# Side-chain preferences of a minibinder against an archaeal arginine decarboxylase proenzyme

Target, arginine decarboxylase proenzyme: MLQQQESPIPRLGVGEEGVVGRHVFGEVWGVNDKLLQDDEYLKNLVIKAAEVANMHLVDVKVWRFGGGDKGGVSVIALVLESHIAIHTWPAYNYATIDVYTCGEHSRPWDAYDYIIKQLNPKTFTKTIVDRSSK

Starting minibinder, 91 residues: GERRPINLDGLTPEQRRDVLDVRERHPEVNADAMAILLQFRASMERLFDKGGFSKNSPTPEARARINEIHARMRAALDAAIEEFYAALAAQ

Predicted complex (target, then binder):
């Protein structure tokens, strides 16, 4: 578990030290493989997650991968504040989720929690890492 | 040269336009983030090819490797974000 800070992201031109970004990520197991194969569902999921977290969507890209057991979908939403990514492996009922944001008003933990709720996994992890400024 | 963090939430409309302009003029920043995230998937697929992953949970060896892959992705993303802020500050 990496360091977690309570401090808000510093305002523009204020606070030369502190958290400039927040990364919430993790893994999920025991997810319905039909959801993990559904590129349209997953695309809409990241779009909605961005909305829930008050993030400004810039672009969404979707890739479908073949190849048997390692096949699946990758969805990457680029937001003004950074990104949301989901990578799925339906054969393993497994996915990874990655949400990174720099905006103080955006709530990456809300996007992460929303995605978890919708995927409804049997087990998941959640790690929050605050990146300090340099 | 002093470097300061930028809180996008507190930007004026003009400053927000500047951020969007930097992203449009520097498509390599977006492309780098995309490449990092897709490289993460490729690394995970290679792990699955080695057979260290069960349907319900990874083996301890696979868990350690997954943690390494995540750490590499995080470090690369941090570096890409630093490059974006540097480009923004240079405006």
């Amino acid at each position: 578990m990496l360091q977690q800070q309570e401090s808000p992201i510093p305002r523009l031109g204020v606070g030369e030290e502190g958290v400039v970004g927040r990364h919430v990520f993790g893994e999920v197991w025991g997810v319905n493989d039909k959801l993990l194969q559904d590129d349209e569902y997953l695309k809409n999921l990241v779009i909605k997650a961005a909305e829930v977290a008050n993030m400004h969507l810039v672009d969404v890209k979707v890739w479908r991968f073949g190849g048997g057991d390692k096949g699946g979908v990758s969805v990457i939403a680029l937001v003004l504040e950074s990104h949301i990514a989901i990578h799925t492996w339906p054969a393993y009922n497994y996915a990874t989720i990655d949400v990174y944001t720099c905006g103080e008003h955006s709530r990456p933990w809300d996007a992460y929690d929303y995605i978890i709720k919708q995927l409804n996994p049997k087990t998941f992890t959640k790690t929050i890492v605050d990146r300090s400024s340099k | 040269g002093e470097r300061r963090p930028i809180n996008l939430d507190g930007l004026t409309p003009e400053q927000r336009r500047d951020v969007l302009d930097v992203r449009e003029r520097h498509p390599e920043v977006n492309a780098d983030a995309m490449a990092i995230l897709l490289q993460f998937r490729a690394s995970m697929e290679r792990l699955f090819d080695k057979g260290g992953f069960s349907k319900n949970s990874p083996t301890p060896e696979a868990r350690a490797r997954i943690n390494e892959i995540h750490a590499r992705m995080r470090a690369a993303l941090d570096a890409a974000i630093e490059e974006f802020y540097a480009a923004l500050a240079a405006q």

The site lay mainly on the target's strands. Binder helix 2 laid Met34, Leu37 and Leu38 across a hydrophobic patch including target Trp63, Ile76 and Leu78, while its Met44 and Phe48 met target Trp89 and Tyr94. Helix 3 covered target Phe25 and Tyr100 and formed salt bridges to Glu27 and Arg131. All structures and binding effects were computed, and none was measured.

Each candidate carried edits to the parent, the best binder design up to that point.

## 1. Position 4

The candidate changing arginine 4 to histidine scored about level with the parent and was set aside. Arg4 had only grazed target Glu16, and histidine made no lasting contact, suggesting that this loop side chain contributed little.

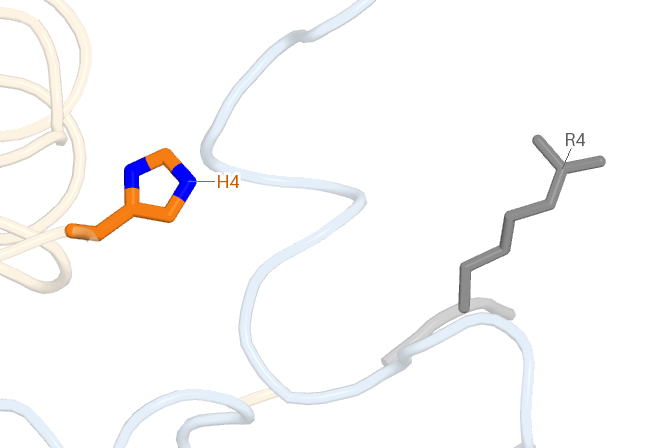
Arginine 4 to histidine, old side chain gray and new orange, with no target residue (otherwise blue) near enough to draw. In every panel, a dashed line is a polar contact in that particular model; a bond that most other predictions lack is treated as absent in the text.

## 2. Position 30

Asparagine 30 to glutamate was predicted to improve binding and was carried forward. In helix 2, Asn30 had rested against target Leu78, whereas glutamate had no steady partner in the shifted pose. Binder Asp9 also moved away from target Glu104, possibly easing repulsion, but the same separation had brought candidate 1 no gain. The contacts therefore left the improvement unexplained.

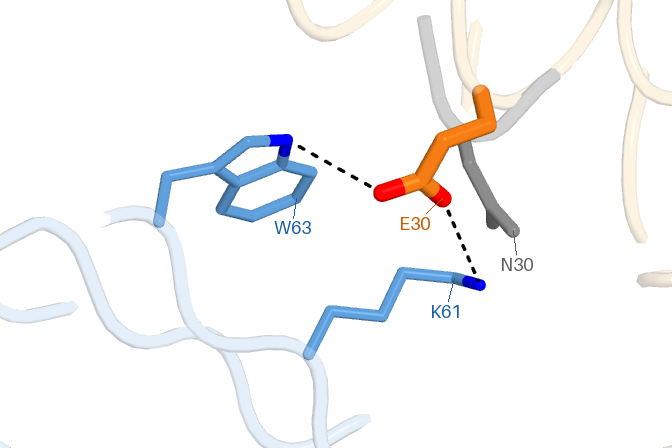
Asparagine 30 to glutamate, with target Lys61 and Trp63.

## 3. Positions 58 and 84

Together, proline 58 to alanine and phenylalanine 84 to serine were computed to be unfavorable. Alanine lost proline's contact with target Trp29, and the binder adopted a different pose, with Ser84 hydrogen-bonding to the backbone of target Arg64. Phe84 had lacked a steady target contact but may have supported the binder's fold. Neither edit was tested alone.

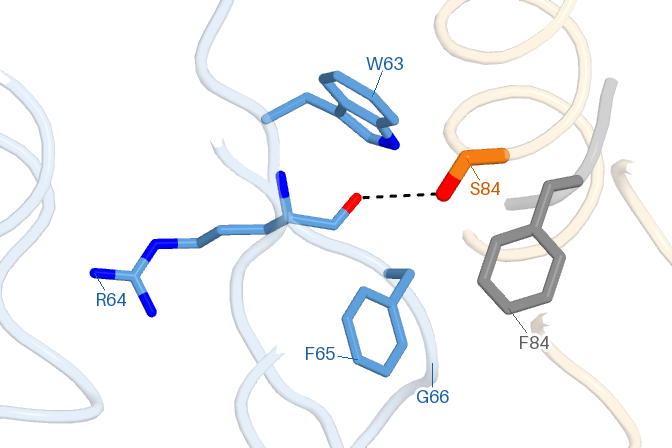
Phenylalanine 84 to serine, with target Trp63, Arg64 and Phe65.

## 4. Positions 11 and 44

Leucine 11 to methionine with methionine 44 to tryptophan scored below the parent. Loop residue 11 exchanged target Ile9 for Leu80. Trp44 retained target Trp89 and Tyr94, hydrogen-bonded to the latter and also reached Glu27 and Thr96, while binder Arg74 lost target Phe25. The bulky indole may have displaced neighboring packing, although either edit could have been responsible.

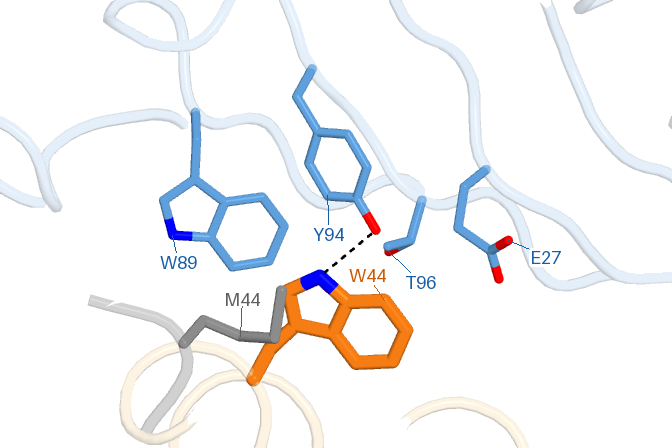
Methionine 44 to tryptophan, with target Glu27, Trp89, Tyr94 and Thr96.

## 5. Position 57

Serine 57 to glycine left predicted binding essentially unchanged, and the parent was retained. Both loop residues merely brushed target Trp29. As the pose shifted, new contacts, including a backbone hydrogen bond from binder Asn56 to Trp29, may have offset the separation of binder Phe48 from target Tyr94.

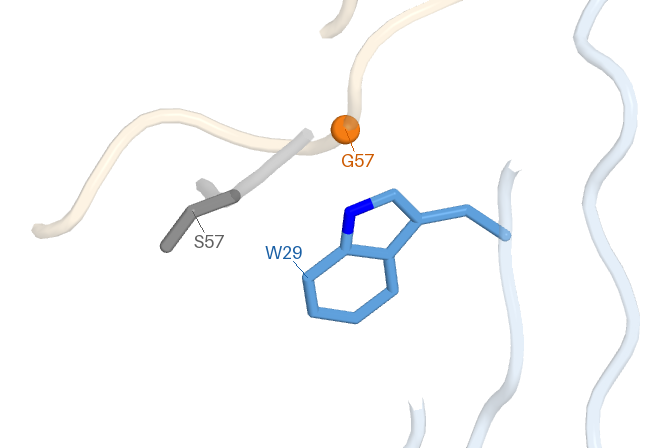
Serine 57 to glycine, with target Trp29.

## 6. Position 88

The predicted effect of leucine 88 to tyrosine was strongly negative. Neither residue touched the target steadily, and the shifted pose even added contacts elsewhere, so the interface offered no explanation. A larger, more polar ring might have disturbed how helix 3 sat within the binder.

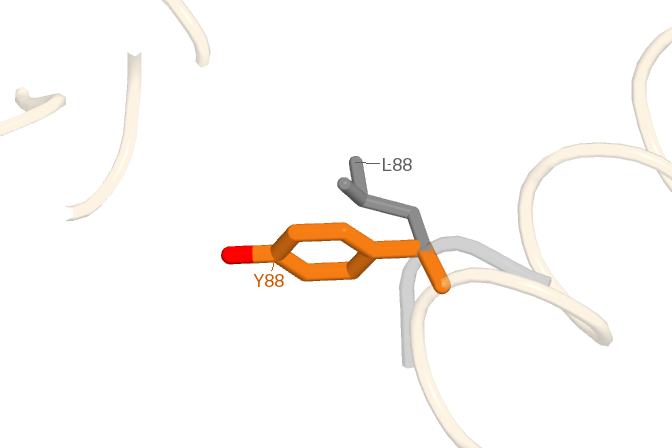
Leucine 88 to tyrosine, with no target residue in range.

## 7. Position 8

Leucine 8 to threonine was predicted to impair binding. A marginal contact with target Glu81 gave way to an equally faint one with Asn54. Since neither amounted to much, the smaller, more polar threonine may have acted through the conformation of the binder's loop.

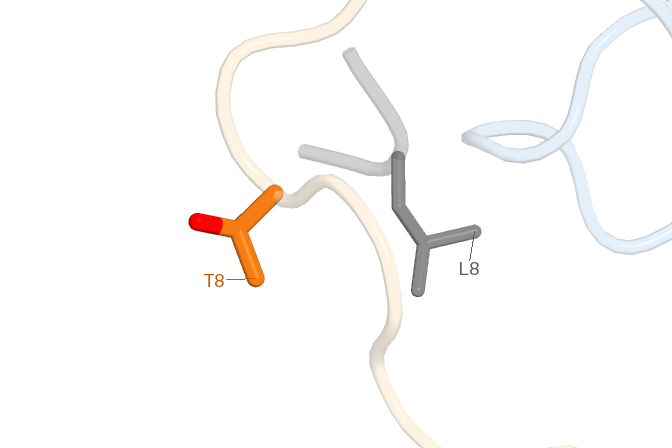
Leucine 8 to threonine, with no target residue close enough to show.

## 8. Position 55

Changing lysine 55 to leucine was computed to be unfavorable. Lysine had no regular partner, whereas leucine settled against target Trp89, Tyr92 and Tyr94 and made a backbone hydrogen bond to Trp29. However, binder Phe48 and Phe53 lost target Tyr94, and binder Pro58 lost Trp29. The new side chain apparently competed for an aromatic surface that was already occupied.

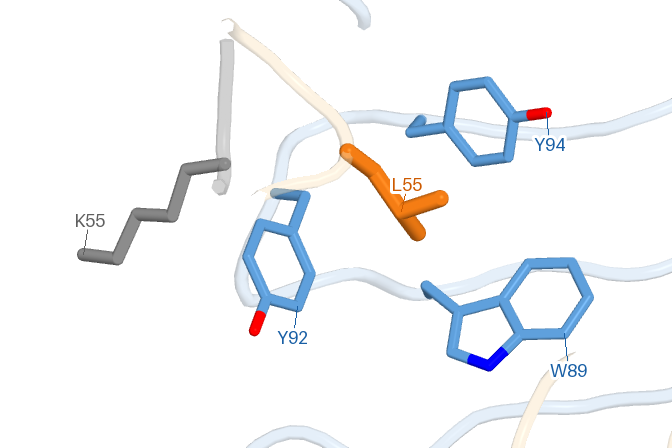
Lysine 55 to leucine, with target Trp89, Tyr92 and Tyr94.

## 9. Position 73

Methionine 73 to serine scored below the parent. The pose shifted, but neither residue held a persistent target contact that would account for the result. Serine is small and a poorer helix former, so it may have supported helix 3 less well.

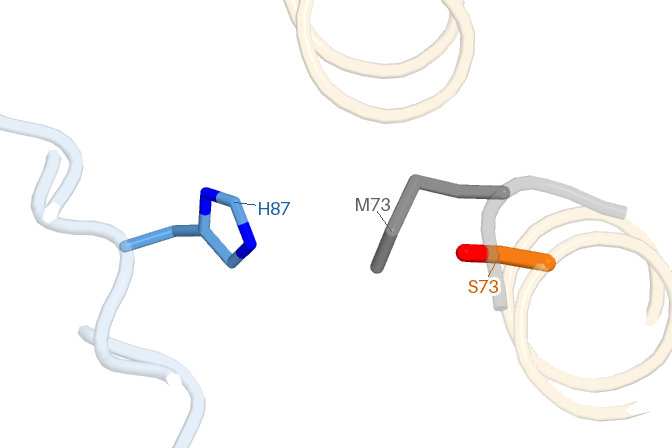
Methionine 73 to serine, with target His87.

## 10. Positions 49 and 88

The candidate combining aspartate 49 to asparagine with leucine 88 to alanine scored far below the parent. Neither original residue had steadily engaged the target in the parent, and the new complex could not be modelled reliably. Alongside candidate 6, this suggested a structural role for Leu88, though removing the charge at position 49 could also have mattered.

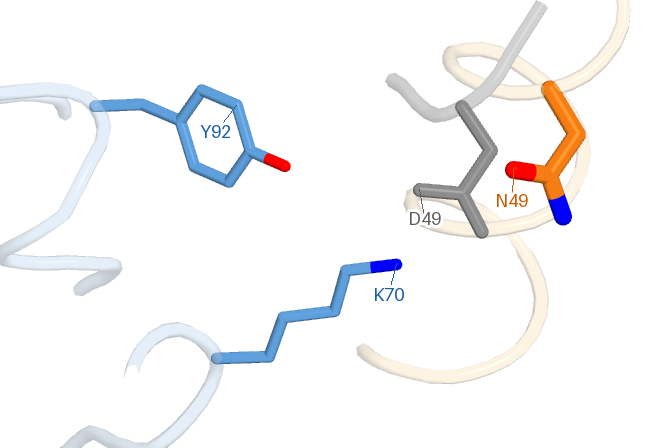
Aspartate 49 to asparagine, overlaid on the parent's pose, with target Lys70 and Tyr92.

## 11. Positions 8 and 9

Leucine 8 to lysine with aspartate 9 to tyrosine had a negative predicted effect. Glancing contacts with target Glu81 and His56 were replaced by similarly tenuous ones with Gln5 and His105, respectively. These explained little, but the result was consistent with the preference for Leu8 seen in candidate 7.

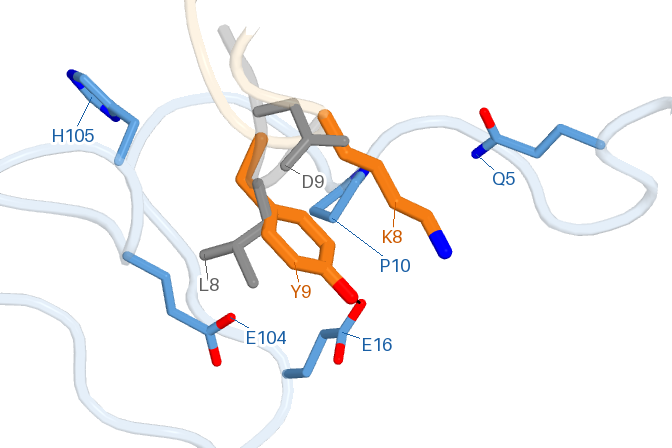
Leucine 8 to lysine and aspartate 9 to tyrosine, with target Gln5, Glu104 and His105.

## 12. Positions 40 and 84

Pairing phenylalanine 40 to tryptophan with phenylalanine 84 to glutamine was predicted to impair binding. Trp40 kept target His87 and added Trp89, while the previously unengaged position 84 skimmed target Lys61 and Leu78. Binder Phe53 and Arg74 lost target Tyr94 and His23, respectively. Both candidates replacing Phe84 with a polar residue thus scored lower, but neither isolated that edit.

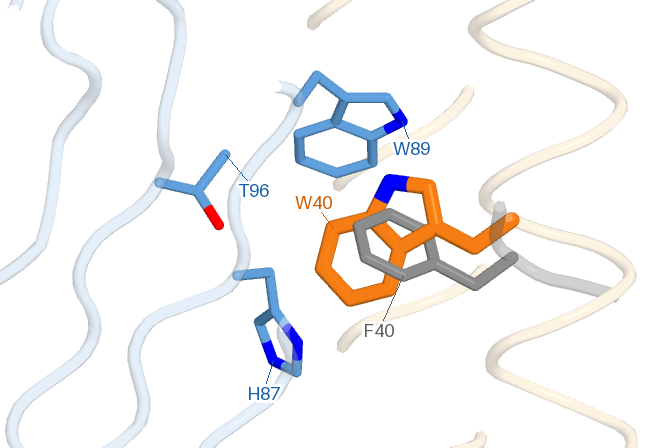
Phenylalanine 40 to tryptophan, with target His87, Trp89 and Thr96.

## 13. Position 57

Serine 57 to valine was computed to be unfavorable. The light contact with target Trp29 disappeared, although the shifted pose added a salt bridge between binder Glu82 and target Arg131. Because glycine had been tolerated, the loop may have needed backbone freedom that a branched side chain restricted.

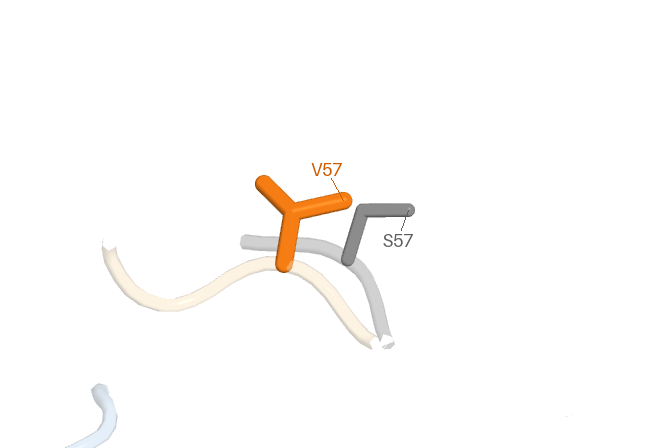
Serine 57 to valine, with no target residue within drawing distance.

## 14. Position 85

For tyrosine 85 to leucine, the predicted effect was negative. Tyr85 had no consistent target contact in the parent, whereas leucine reached target Cys102, and binder Val19 and Leu88 met target Leu12. These added hydrophobic contacts did not explain the decline.

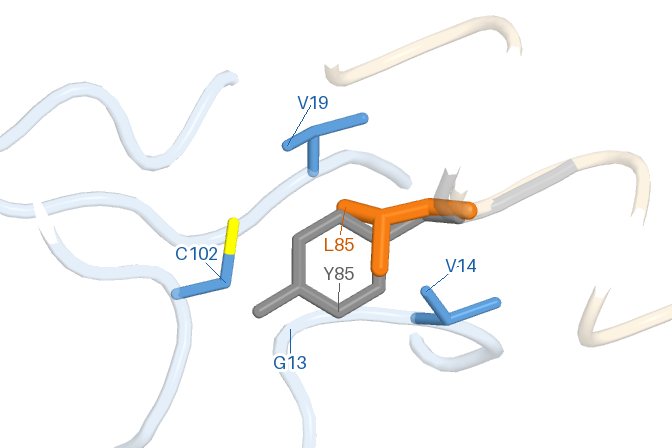
Tyrosine 85 to leucine, with target Gly13, Val14, Val19 and Cys102.

## 15. Position 74

Arginine 74 to valine scored below the parent. Arginine had lain against target His23 and Phe25, while valine touched target Arg131 instead. The long side chain probably covered these rings in a way that the short valine could not.

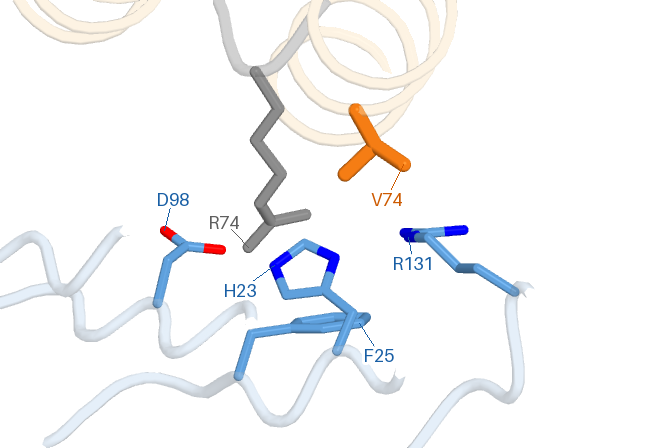
Arginine 74 to valine, with target His23, Phe25, Asp98 and Arg131.

## 16. Positions 45 and 63

Glutamate 45 to aspartate with arginine 63 to glutamine was computed to be favorable, and this candidate became the parent. Glu45 had scarcely reached target Trp89, but the shorter aspartate hydrogen-bonded to it. Gln63 replaced arginine's salt bridge to target Glu27 with a hydrogen bond and gave up contact with Trp29. Shorter polar side chains may have met their partners at less cost in flexibility, though their contributions could not be separated.

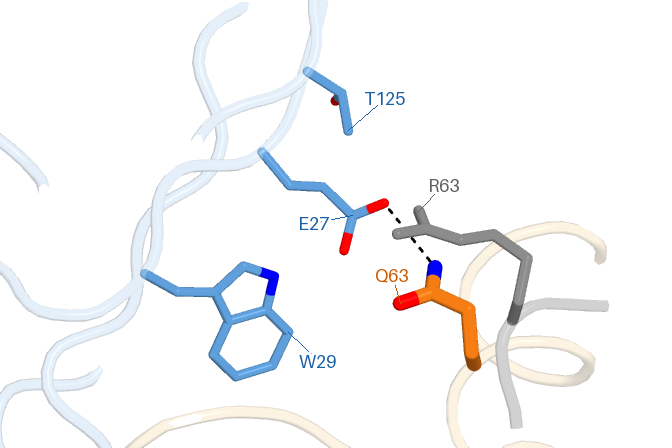
Arginine 63 to glutamine, with target Glu27, Trp29 and Thr125.

## 17. Position 57

On the new parent, serine 57 to glycine was predicted to improve binding and was kept. The pose shifted, but contact with target Trp29 remained marginal and did not explain the gain. The edit had been neutral in candidate 5, suggesting that loop flexibility helped only after the edits at positions 45 and 63.

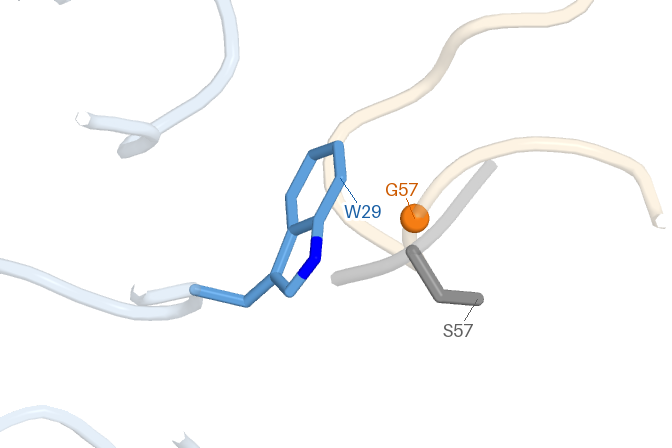
Serine 57 to glycine, beside target Trp29.

## The resulting design and what the predictions favored

The best design combined Glu30, Asp45, Gly57 and Gln63. It scored far above the start, with a confidently predicted interface.

Final sequence: GERRPINLDGLTPEQRRDVLDVRERHPEVEADAMAILLQFRASMDRLFDKGGFSKNGPTPEAQARINEIHARMRAALDAAIEEFYAALAAQ

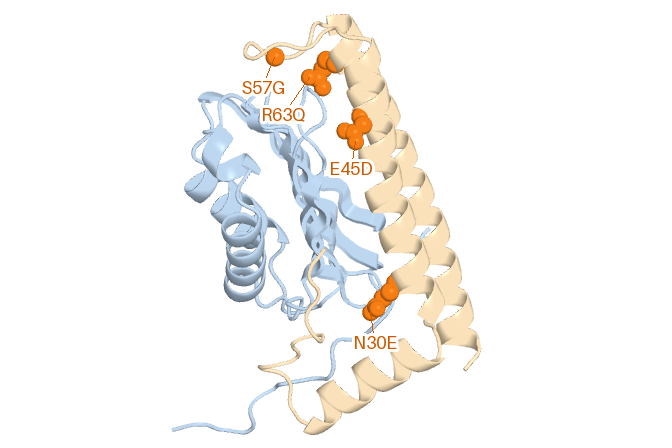
The final complex, with the target pale blue, the binder pale orange and side chains differing from the start as orange spheres.

The predictions favored a hydrophobic face on helix 2: aliphatic Met34, Leu37 and Leu38 around target Ile76, and Phe40, Met44 and Phe48 across target His87, Trp89 and Tyr94. Between them, binder Arg41 hydrogen-bonded to target Ser74 and the backbones of Lys70, Val73 and Thr88. Binder Phe53 and Pro58 covered target Trp29, while acidic Asp49 and Asp78 paired with target Lys70 and Arg131. These roles rested on modelled contacts, since none of these positions was edited alone.

The comparisons favored a long arginine at binder position 74, shorter hydrogen-bonding residues at 45 and 63 together, and glycine at 57 alongside that pair. They also favored glutamate at 30, which ultimately hydrogen-bonded to the backbone of target Leu80. They argued against leucine at 55, valine at 57 and, less certainly, tryptophan at 40 or 44. The tested replacements of binder Leu8, Met73, Tyr85 and especially Leu88 were also computed to be unfavorable, so sparse target contact was no assurance that a residue could be changed freely.